The target is a GNAT family acetyltransferase from Lachnospiraceae: MIQRDDILSMEFLKKTEFTGSHQGMRYRLESVSREEGKVLLATVWPEPFNFVTTPEEKKQREEFTFDEDGVTDAVAWMNDRLFEDREQWQDSRRNWDQCLHLEV

The starting binder is a nanobody (VHH): QVQLVESGGGLVQAGGSLRLSCTASGRTFSIYPVAWFRQAPGKEREFLATVYLGDDYTYYMDSVKGRFTISRDKGKNTVYLQMDSLKPEDTAVYYCTALEDGPGGVLYWGQGTQVTVSS

Here is the predicted structure of the unmutated complex.
Amino acid sequence: MIQRDDILSMEFLKKTEFTGSHQGMRYRLESVSREEGKVLLATVWPEPFNFVTTPEEKKQREEFTFDEDGVTDAVAWMNDRLFEDREQWQDSRRNWDQCLHLEV
Amino acid sequence: QVQLVESGGGLVQAGGSLRLSCTASGRTFSIYPVAWFRQAPGKEREFLATVYLGDDYTYYMDSVKGRFTISRDKGKNTVYLQMDSLKPEDTAVYYCTALEDGPGGVLYWGQGTQVTVSS
């Protein structure tokens, strides 16, 4: 289970994105500027590849308030994603045949 | 820039053992997952096994499960493939691959090391 302490401070998130991994699910938290101010954008996608290499259709996203409550809600959302499809996330860790179709 | 170098291949009799190494050089690594593949003559490259360096999760394909073991040495940026109970059908060029965790996200392959198992 992903915990708040796995994620860096709001001051860090204000300046740069944070990425992590948990049991076959990779995740990214970042600030995004909207008309009404900053939001916290959470993205999850399957292992083994990173954000850039992974096709957009495999990514799931959700927005939250850009504060500690928003980080707490983001962690809860990411854990819901993780447990909803637990077997698929775990299976993704083994799916290395995909790299035979990547350009190098 | 990261370079991967496989080593430890050679000629061995059936039933024997070899230990392959995959060493990363260049910058210090945050290479997150590492995988081993092999390619026999006239065949497509096939996935064998993987290790995730963050939590040490490992997975082996059925064809090598119980005979091959991945281990690592954090101090030397090296992942090992211990191959036991080798069979002639294990004859192939063995490759390691790793994905650099970062904005440029590049899949790295080594040059390969030949393993030949005689009957």
């Amino acid at each position: 289970m992903i915990q708040r302490d796995d994620i860096l401070s709001m001051e860090f998130l204000k300046k740069t994105e944070f990425t992590g991994s948990h049991q076959g699910m990779r995740y990214r938290l970042e600030s995004v500027s909207r008309e009404e101010g900053k939001v916290l954008l959470a993205t999850v996608w399957p292992e083994p590849f990173n954000f850039v290499t992974t096709p957009e259709e495999k990514k799931q996203r959700e927005e939250f308030t850009f504060d500690e409550d928003g980080v707490t809600d983001a962690v809860a959302w990411m854990n819901d994603r993780l447990f909803e499809d637990r077997e698929q996330w775990q299976d993704s860790r083994r799916n290395w045949d995909q790299c035979l179709h990547l350009e190098v | 820039q990261v370079q991967l170098v496989e080593s430890g291949g050679g000629l061995v009799q059936a039933g024997g053992s070899l230990r392959l190494s995959c060493t990363a050089s260049g910058r210090t690594f945050s290479i997150y997952p590492v995988a081993w593949f092999r390619q026999a003559p006239g065949k497509e490259r096939e996935f064998l096994a993987t290790v995730y360096l963050g939590d040490d999760y490992t997975y082996y394909m059925d064809s090598v499960k119980g005979r091959f073991t991945i281990s690592r040495d954090k101090g030397k940026n090296t992942v090992y493939l211990q191959m036991d109970s080798l069979k002639p059908e294990d004859t192939a060029v063995y490759y390691c691959t790793a994905l650099e965790d970062g904005p440029g996200g590049v899949l790295y392959w080594g040059q390969g090391t030949q393993v030949t198992v005689s009957s």

The site centres on target Trp96, in a helical stretch that also carries Arg93, Arg94, Cys99 and Leu100. The binder's framework and CDR loops surround this tryptophan, CDR2 meets the two arginines, and CDR3 reaches target Arg26, Phe49, Asn50 and Thr53. Numbering is sequential along each chain, not by an antibody scheme. All structures and outcomes here are computed, and none is measured. Each mutant is made from and compared with the working design, the best so far.

## Mutant 1: L107P

Binder Leu107, in CDR3, rests against target Cys99. Can proline take its place?

Result: Predicted binding is about unchanged, so the starting design stays. Pro107 keeps target Cys99 and adds Leu102, while binder Glu100 loses its backbone hydrogen bond to target Asn50. Gains and losses may cancel.

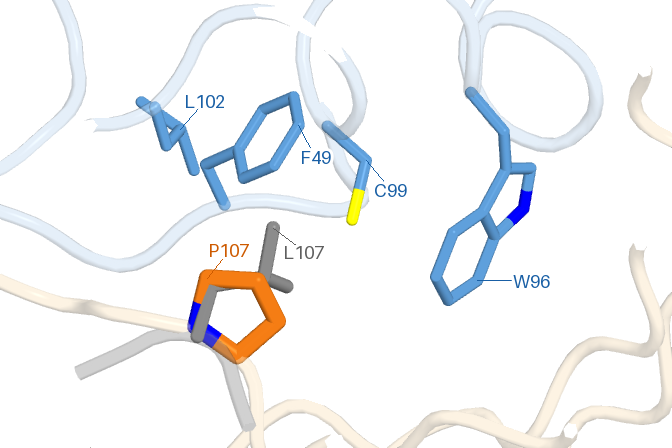
L107P near target Trp96, Cys99 and Leu102, with the old side chain gray, the new one orange and target residues blue. In every panel, a dashed line is a polar contact in that particular model; the text counts only contacts that most of the models share.

## Mutant 2: Y52V

In CDR2, Tyr52 lies against target Glu47, Pro48 and Arg93 and hydrogen-bonds to the Arg93 backbone. What does valine do here?

Result: The substitution is predicted to weaken binding greatly and is dropped. No reliable pose emerges. Valine is probably too short to span these residues, and it has no hydroxyl.

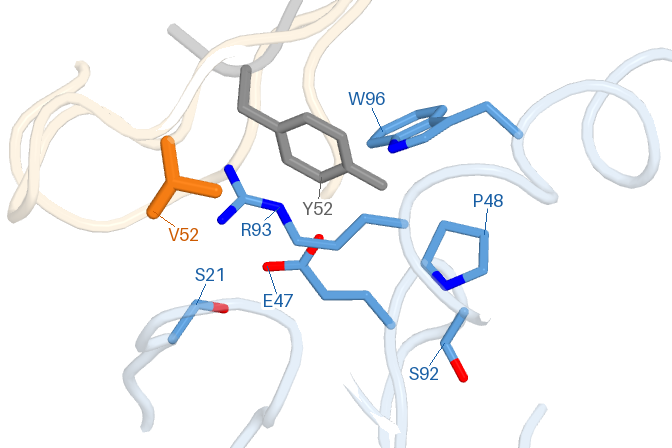
Y52V with target Glu47, Pro48, Arg93 and Trp96.

## Mutant 3: E100D+G105D

The backbones of CDR3 residues Glu100 and Gly105 hydrogen-bond to target Asn50 and Thr53, respectively. What if both become aspartate?

Result: Binding is predicted to weaken sharply, and the pair is discarded. With the pose uncertain, contacts cannot show which substitution is responsible.

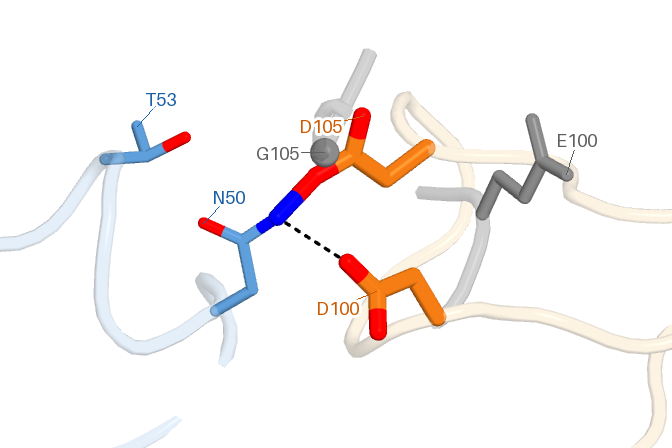
E100D+G105D beside target Asn50 and Thr53.

## Mutant 4: D55S

Asp55 of CDR2 forms a salt bridge with target Arg93. How does neutral serine compare?

Result: Serine is predicted to weaken binding greatly, so Asp55 stays. The binder cannot be placed with confidence, plausibly because the charge pair helps anchor CDR2.

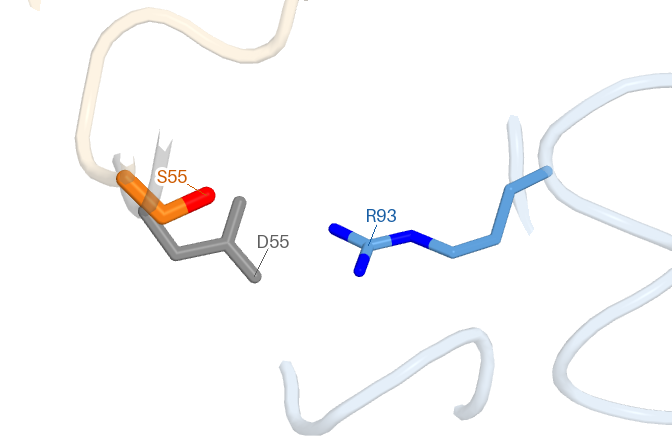
D55S laid onto the working design's pose, beside target Arg93.

## Mutant 5: Y57R+Y59K+G102P

CDR2 residues Tyr57 and Tyr59 lean on target Arg93 and Arg94, while Gly102 in CDR3 grazes target Asn50. What follows from two positive charges and a proline?

Result: The trio is predicted to weaken binding severely, yields no dependable pose and is rejected. Repulsion from the target arginines is a likely factor, though proline could also distort CDR3.

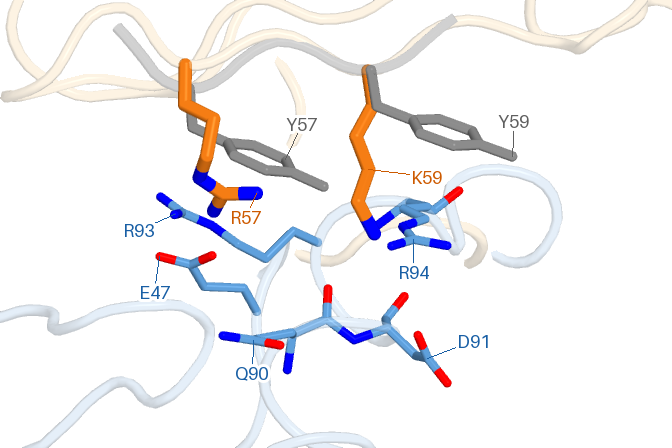
Y57R+Y59K laid onto the working design's pose, near target Gln90, Arg93 and Arg94.

## Mutant 6: Y52K+Y59W+T97V

Binder Tyr52 spans target Glu47, Pro48 and Arg93, binder Tyr59 meets target Arg94, and Thr97 in CDR3 touches target Trp96. Do lysine, tryptophan and valine suit these places?

Result: Together they are predicted to weaken binding greatly, and none is kept. The pose is unresolved. Losing Tyr52 could be enough, judging from mutant 2.

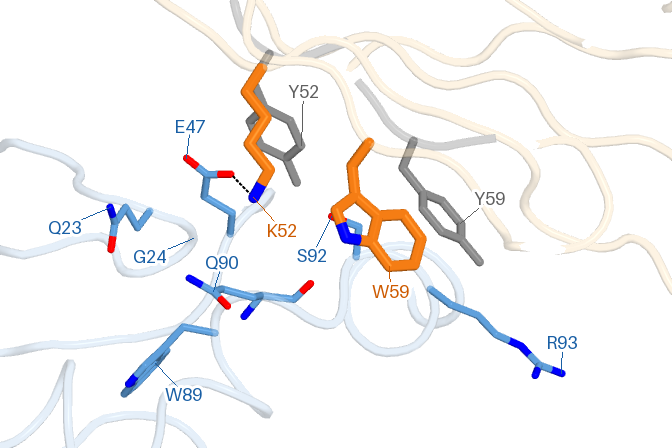
Y52K+Y59W with target Glu47, Trp89, Gln90 and Arg93.

## Mutant 7: T50S+Y57F+L107F

Thr50 in CDR2 packs against and hydrogen-bonds to target Trp96. Binder Tyr57 and Leu107 touch target Arg93 and Cys99. What happens when each becomes a chemical relative?

Result: The set is predicted to weaken binding and is left behind. Without a trustworthy pose, the missing methyl, missing hydroxyl and added bulk all remain possible causes.

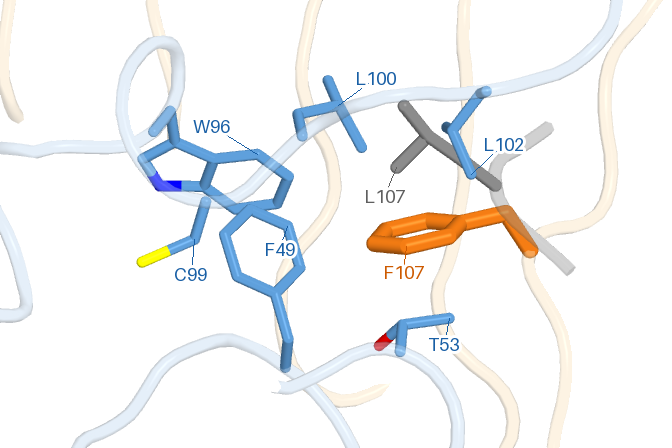
L107F among target Phe49, Trp96, Cys99 and Leu102.

## Mutant 8: Y59F+G102K

Binder Tyr59 contacts target Arg94, and binder Gly102 brushes target Asn50. What comes of removing a hydroxyl from one and giving the other a long, basic side chain?

Result: Predicted binding weakens greatly, so the working design stands. No clear pose is available to explain the loss or separate the substitutions.

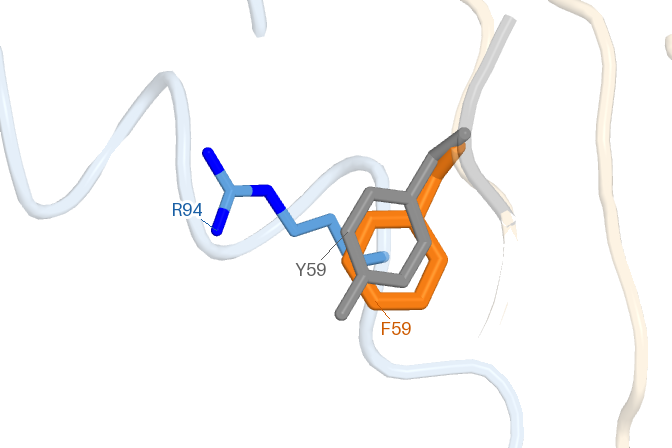
Y59F laid onto the working design's pose, beside target Arg94.

## Mutant 9: P33A

Pro33 in CDR1 sits against target Trp96. How does the smaller alanine fare?

Result: P33A is predicted to strengthen binding, and this mutant becomes the working design. Ala33 keeps the contact, binder Tyr32 now reaches target Arg26, and binder Leu99 gains target Pro48 and Trp96. Removing the rigid ring may let neighbouring residues settle closer.

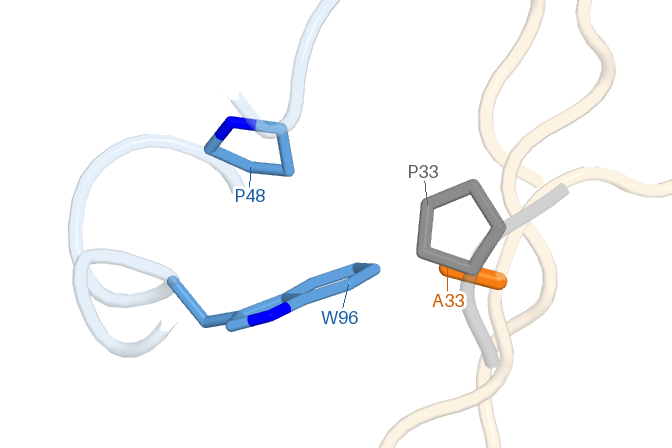
P33A beside target Pro48 and Trp96.

## Mutant 10: Y59Q+G105L

Binder Tyr59 lies on target Arg94, and the backbone of binder Gly105 bonds to target Thr53. What do glutamine and leucine offer?

Result: Binding is predicted to stay about level, and the pair is not adopted. Gln59 hydrogen-bonds to target Ser92 and the Trp89 and Gln90 backbones, while Leu105 meets target Phe49 and Thr53. Binder Thr50 and Tyr52 each lose a hydrogen bond, perhaps offsetting those gains.

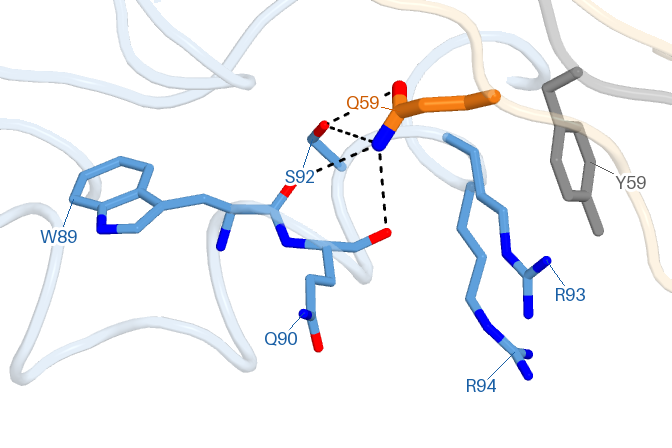
Y59Q with target Trp89, Gln90, Ser92, Arg93 and Arg94.

## Mutant 11: A33P+L53G+V106A

Binder Ala33 touches target Trp96, whereas Leu53 in CDR2 and Val106 in CDR3 make no lasting target contact. What if proline returns and the other two shrink?

Result: This combination is predicted to weaken binding greatly and is dropped. The pose shifts, and binder Thr50 loses its hydrogen bond to target Trp96. Undoing P33A probably contributes, and the trimmed side chains may have supported their loops.

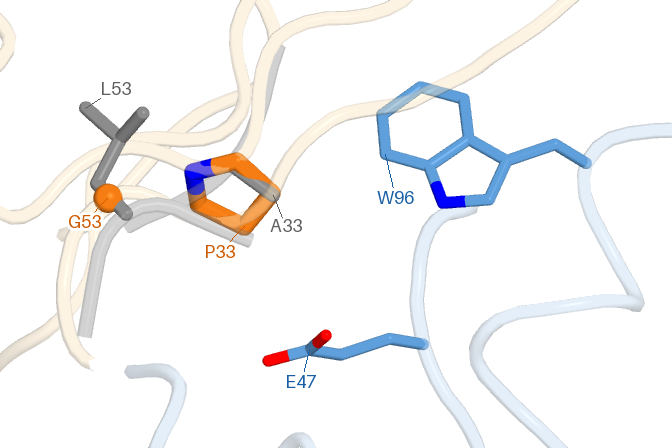
A33P+L53G near target Glu47 and Trp96, with the old binder laid onto the new pose.

## Mutant 12: Y32L+G105Q

Tyr32 in CDR1 rests on target Arg26, and binder Gly105 holds target Thr53 through its backbone. How do leucine and glutamine change matters?

Result: The pair is predicted to strengthen binding greatly and joins the working design. Leu32 contacts target Pro48. Gln105 hydrogen-bonds to target Thr53 and the Pro48 and Asn50 backbones, and packs against Phe49 and Asn50. Framework Arg45 gains a salt bridge with target Glu103. Glutamine's amide seems well matched to this loop's backbone, although neither substitution is tested alone.

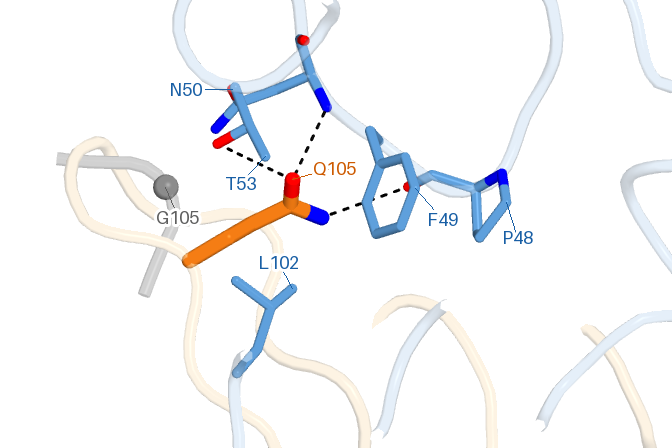
G105Q with target Pro48, Phe49, Asn50 and Thr53.

## Mutant 13: Y52F

Binder Tyr52 still covers target Glu47, Pro48 and Arg93 and bonds to the Arg93 backbone. What changes when only its hydroxyl goes?

Result: Binding is predicted to weaken sharply, so tyrosine stays. Phe52 keeps the packing but loses the hydrogen bond, and binder Tyr57 and Trp109 lose bonds to target Gln90 and Glu103. The hydroxyl appears to help position the wider interface.

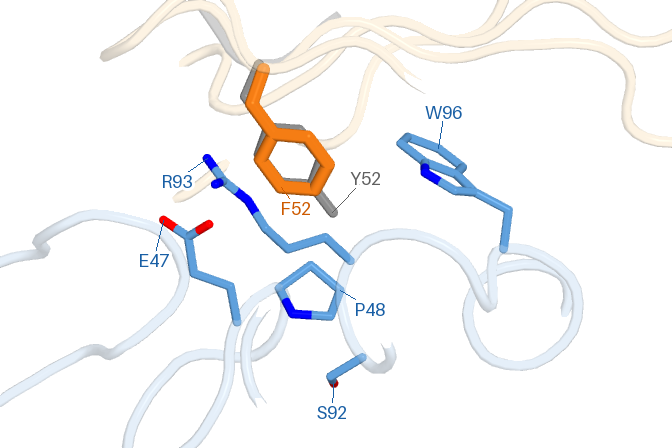
Y52F with target Glu47, Pro48, Arg93 and Trp96.

## Mutant 14: L32F+G54S+E100D

Binder Leu32 touches target Pro48, while Gly54 in CDR2 and Glu100 in CDR3 now lack stable target contacts. What do phenylalanine, serine and aspartate bring?

Result: They are predicted to strengthen binding, and all three are carried forward. Phe32 spreads across target Arg26, Glu47 and Pro48, and binder Tyr52 and Asp101 gain hydrogen bonds to target Trp96 and Asn50. Ser54 and Asp100 form no steady contacts, so the broad ring is a plausible contributor, though its effect is not isolated.

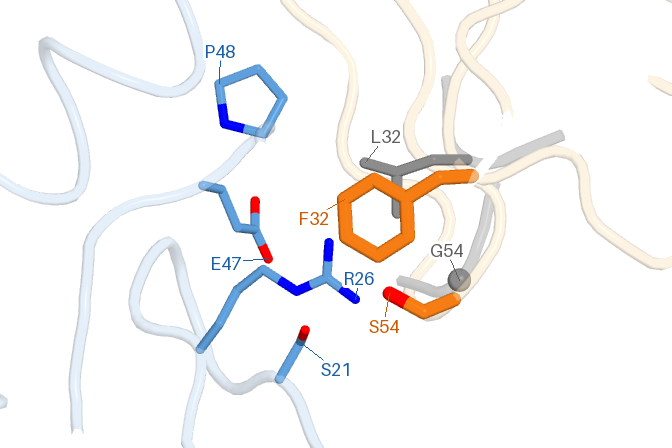
L32F+G54S near target Ser21, Arg26, Glu47 and Pro48.

## Mutant 15: F32L+T97I

Binder Phe32 covers target Arg26, Glu47 and Pro48, and binder Thr97 now only skims target Trp96. How do two aliphatic replacements perform?

Result: Predicted binding weakens greatly, and neither is retained. Leu32 reaches only target Pro48, Ile97 stays marginal, and CDR3 loses backbone hydrogen bonds to target Asn50. This fits a role for the phenylalanine ring, but isoleucine may share the blame.

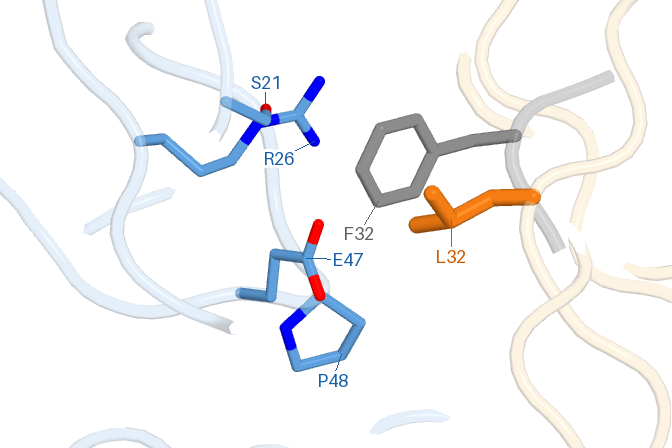
F32L near target Arg26, Glu47 and Pro48.

## Mutant 16: Y52V+Y59F

Binder Tyr52 now bonds to target Trp96 as well as the Arg93 backbone, and binder Tyr59 remains on target Arg94. How does this interface respond to valine and phenylalanine?

Result: The pair is predicted to weaken binding severely and is rejected. Val52 touches only target Trp96, and Phe59 moves to target Trp96 and Asp97. Losing Tyr52's reach and hydrogen bonds probably explains much of this.

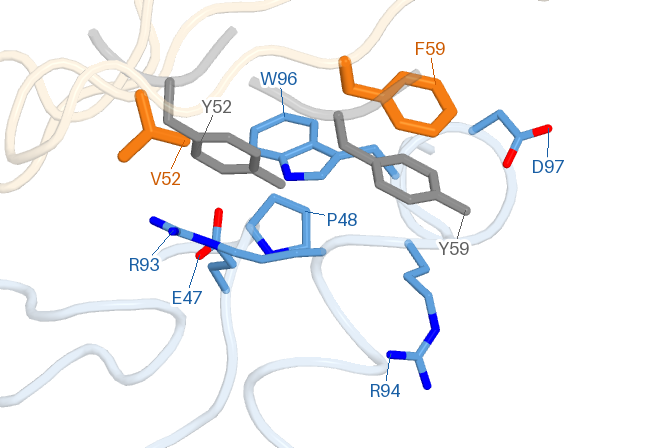
Y52V+Y59F with target Pro48, Arg93, Arg94, Trp96 and Asp97.

## Mutant 17: L107W

Binder Leu107 now nestles among target Trp96, Cys99, Leu100, Leu102 and Glu103, and its backbone bonds to that of Leu102. What does tryptophan do here?

Result: It is predicted to weaken binding greatly, so leucine stays. Trp107 gains target Phe49 but loses Leu100, Glu103 and the backbone bond. The binder's Arg45 salt bridge and Gln105's hold on target Thr53 also vanish, suggesting that the bulky ring displaces its neighbours.

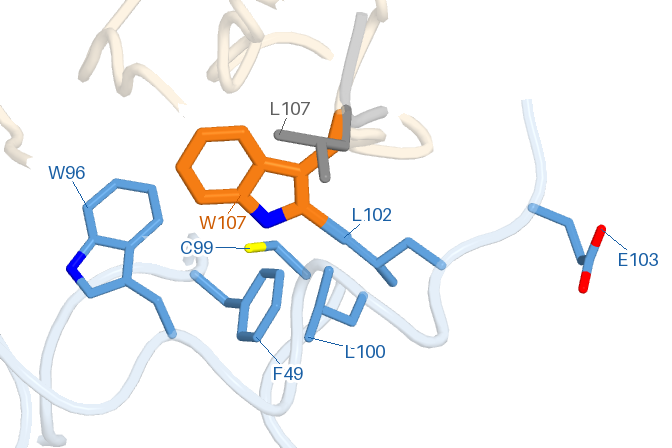
L107W among target Phe49, Trp96, Cys99, Leu100, Leu102 and Glu103.

## Mutant 18: Y59H+T97N

Binder Tyr59 leans on target Arg94, and binder Thr97 grazes target Trp96. Can histidine and asparagine fill these roles?

Result: The substitutions are predicted to weaken binding greatly and are discarded. Both new residues keep the old contacts, which leaves the loss unexplained.

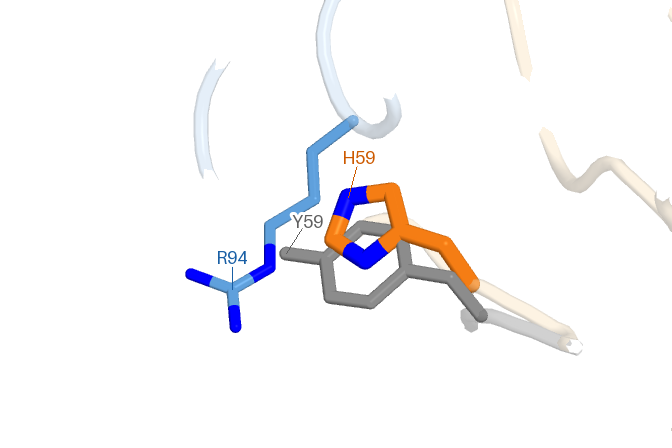
Y59H beside target Arg94.

## What the predictions favor

The best design overall is mutant 14, which carries Y32F+P33A+G54S+E100D+G105Q and is predicted to bind far more strongly than the start: QVQLVESGGGLVQAGGSLRLSCTASGRTFSIFAVAWFRQAPGKEREFLATVYLSDDYTYYMDSVKGRFTISRDKGKNTVYLQMDSLKPEDTAVYYCTALDDGPGQVLYWGQGTQVTVSS

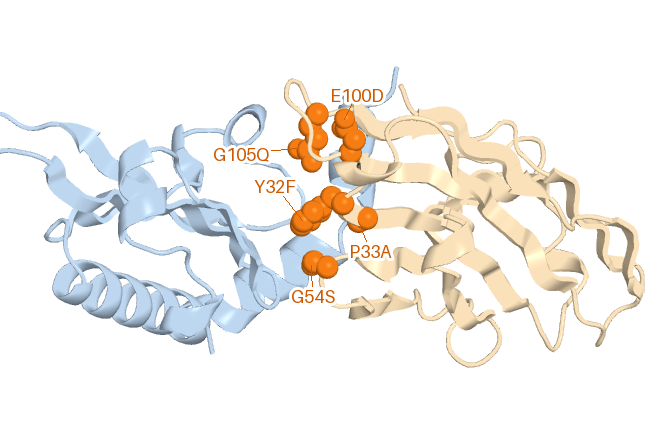
The final complex, with the target pale blue, the binder pale orange and side chains that differ from the start as orange spheres.

The predictions favor a binder that encloses target Trp96 with small residues (Ala33, Ala35), hydrophobic ones (Phe37, Phe47, Leu99, Leu107) and hydrogen bonds from Thr50 and Tyr52. Single substitutions give the clearest preferences on the binder: alanine over proline at 33, tyrosine with its hydroxyl at 52, aspartate at 55 facing target Arg93, and leucine over tryptophan at 107.

Combined substitutions suggest phenylalanine at binder position 32, covering target Arg26, Glu47 and Pro48, and glutamine at 105, bonding to the target loop around Asn50. Binder tyrosines 57 and 59 suit the target arginines, although glutamine at 59 is tolerated alongside G105L.

The predictions argue against replacing binder Tyr52, neutralizing Asp55, putting large aromatics at 107, or placing positive charges opposite target Arg93 and Arg94.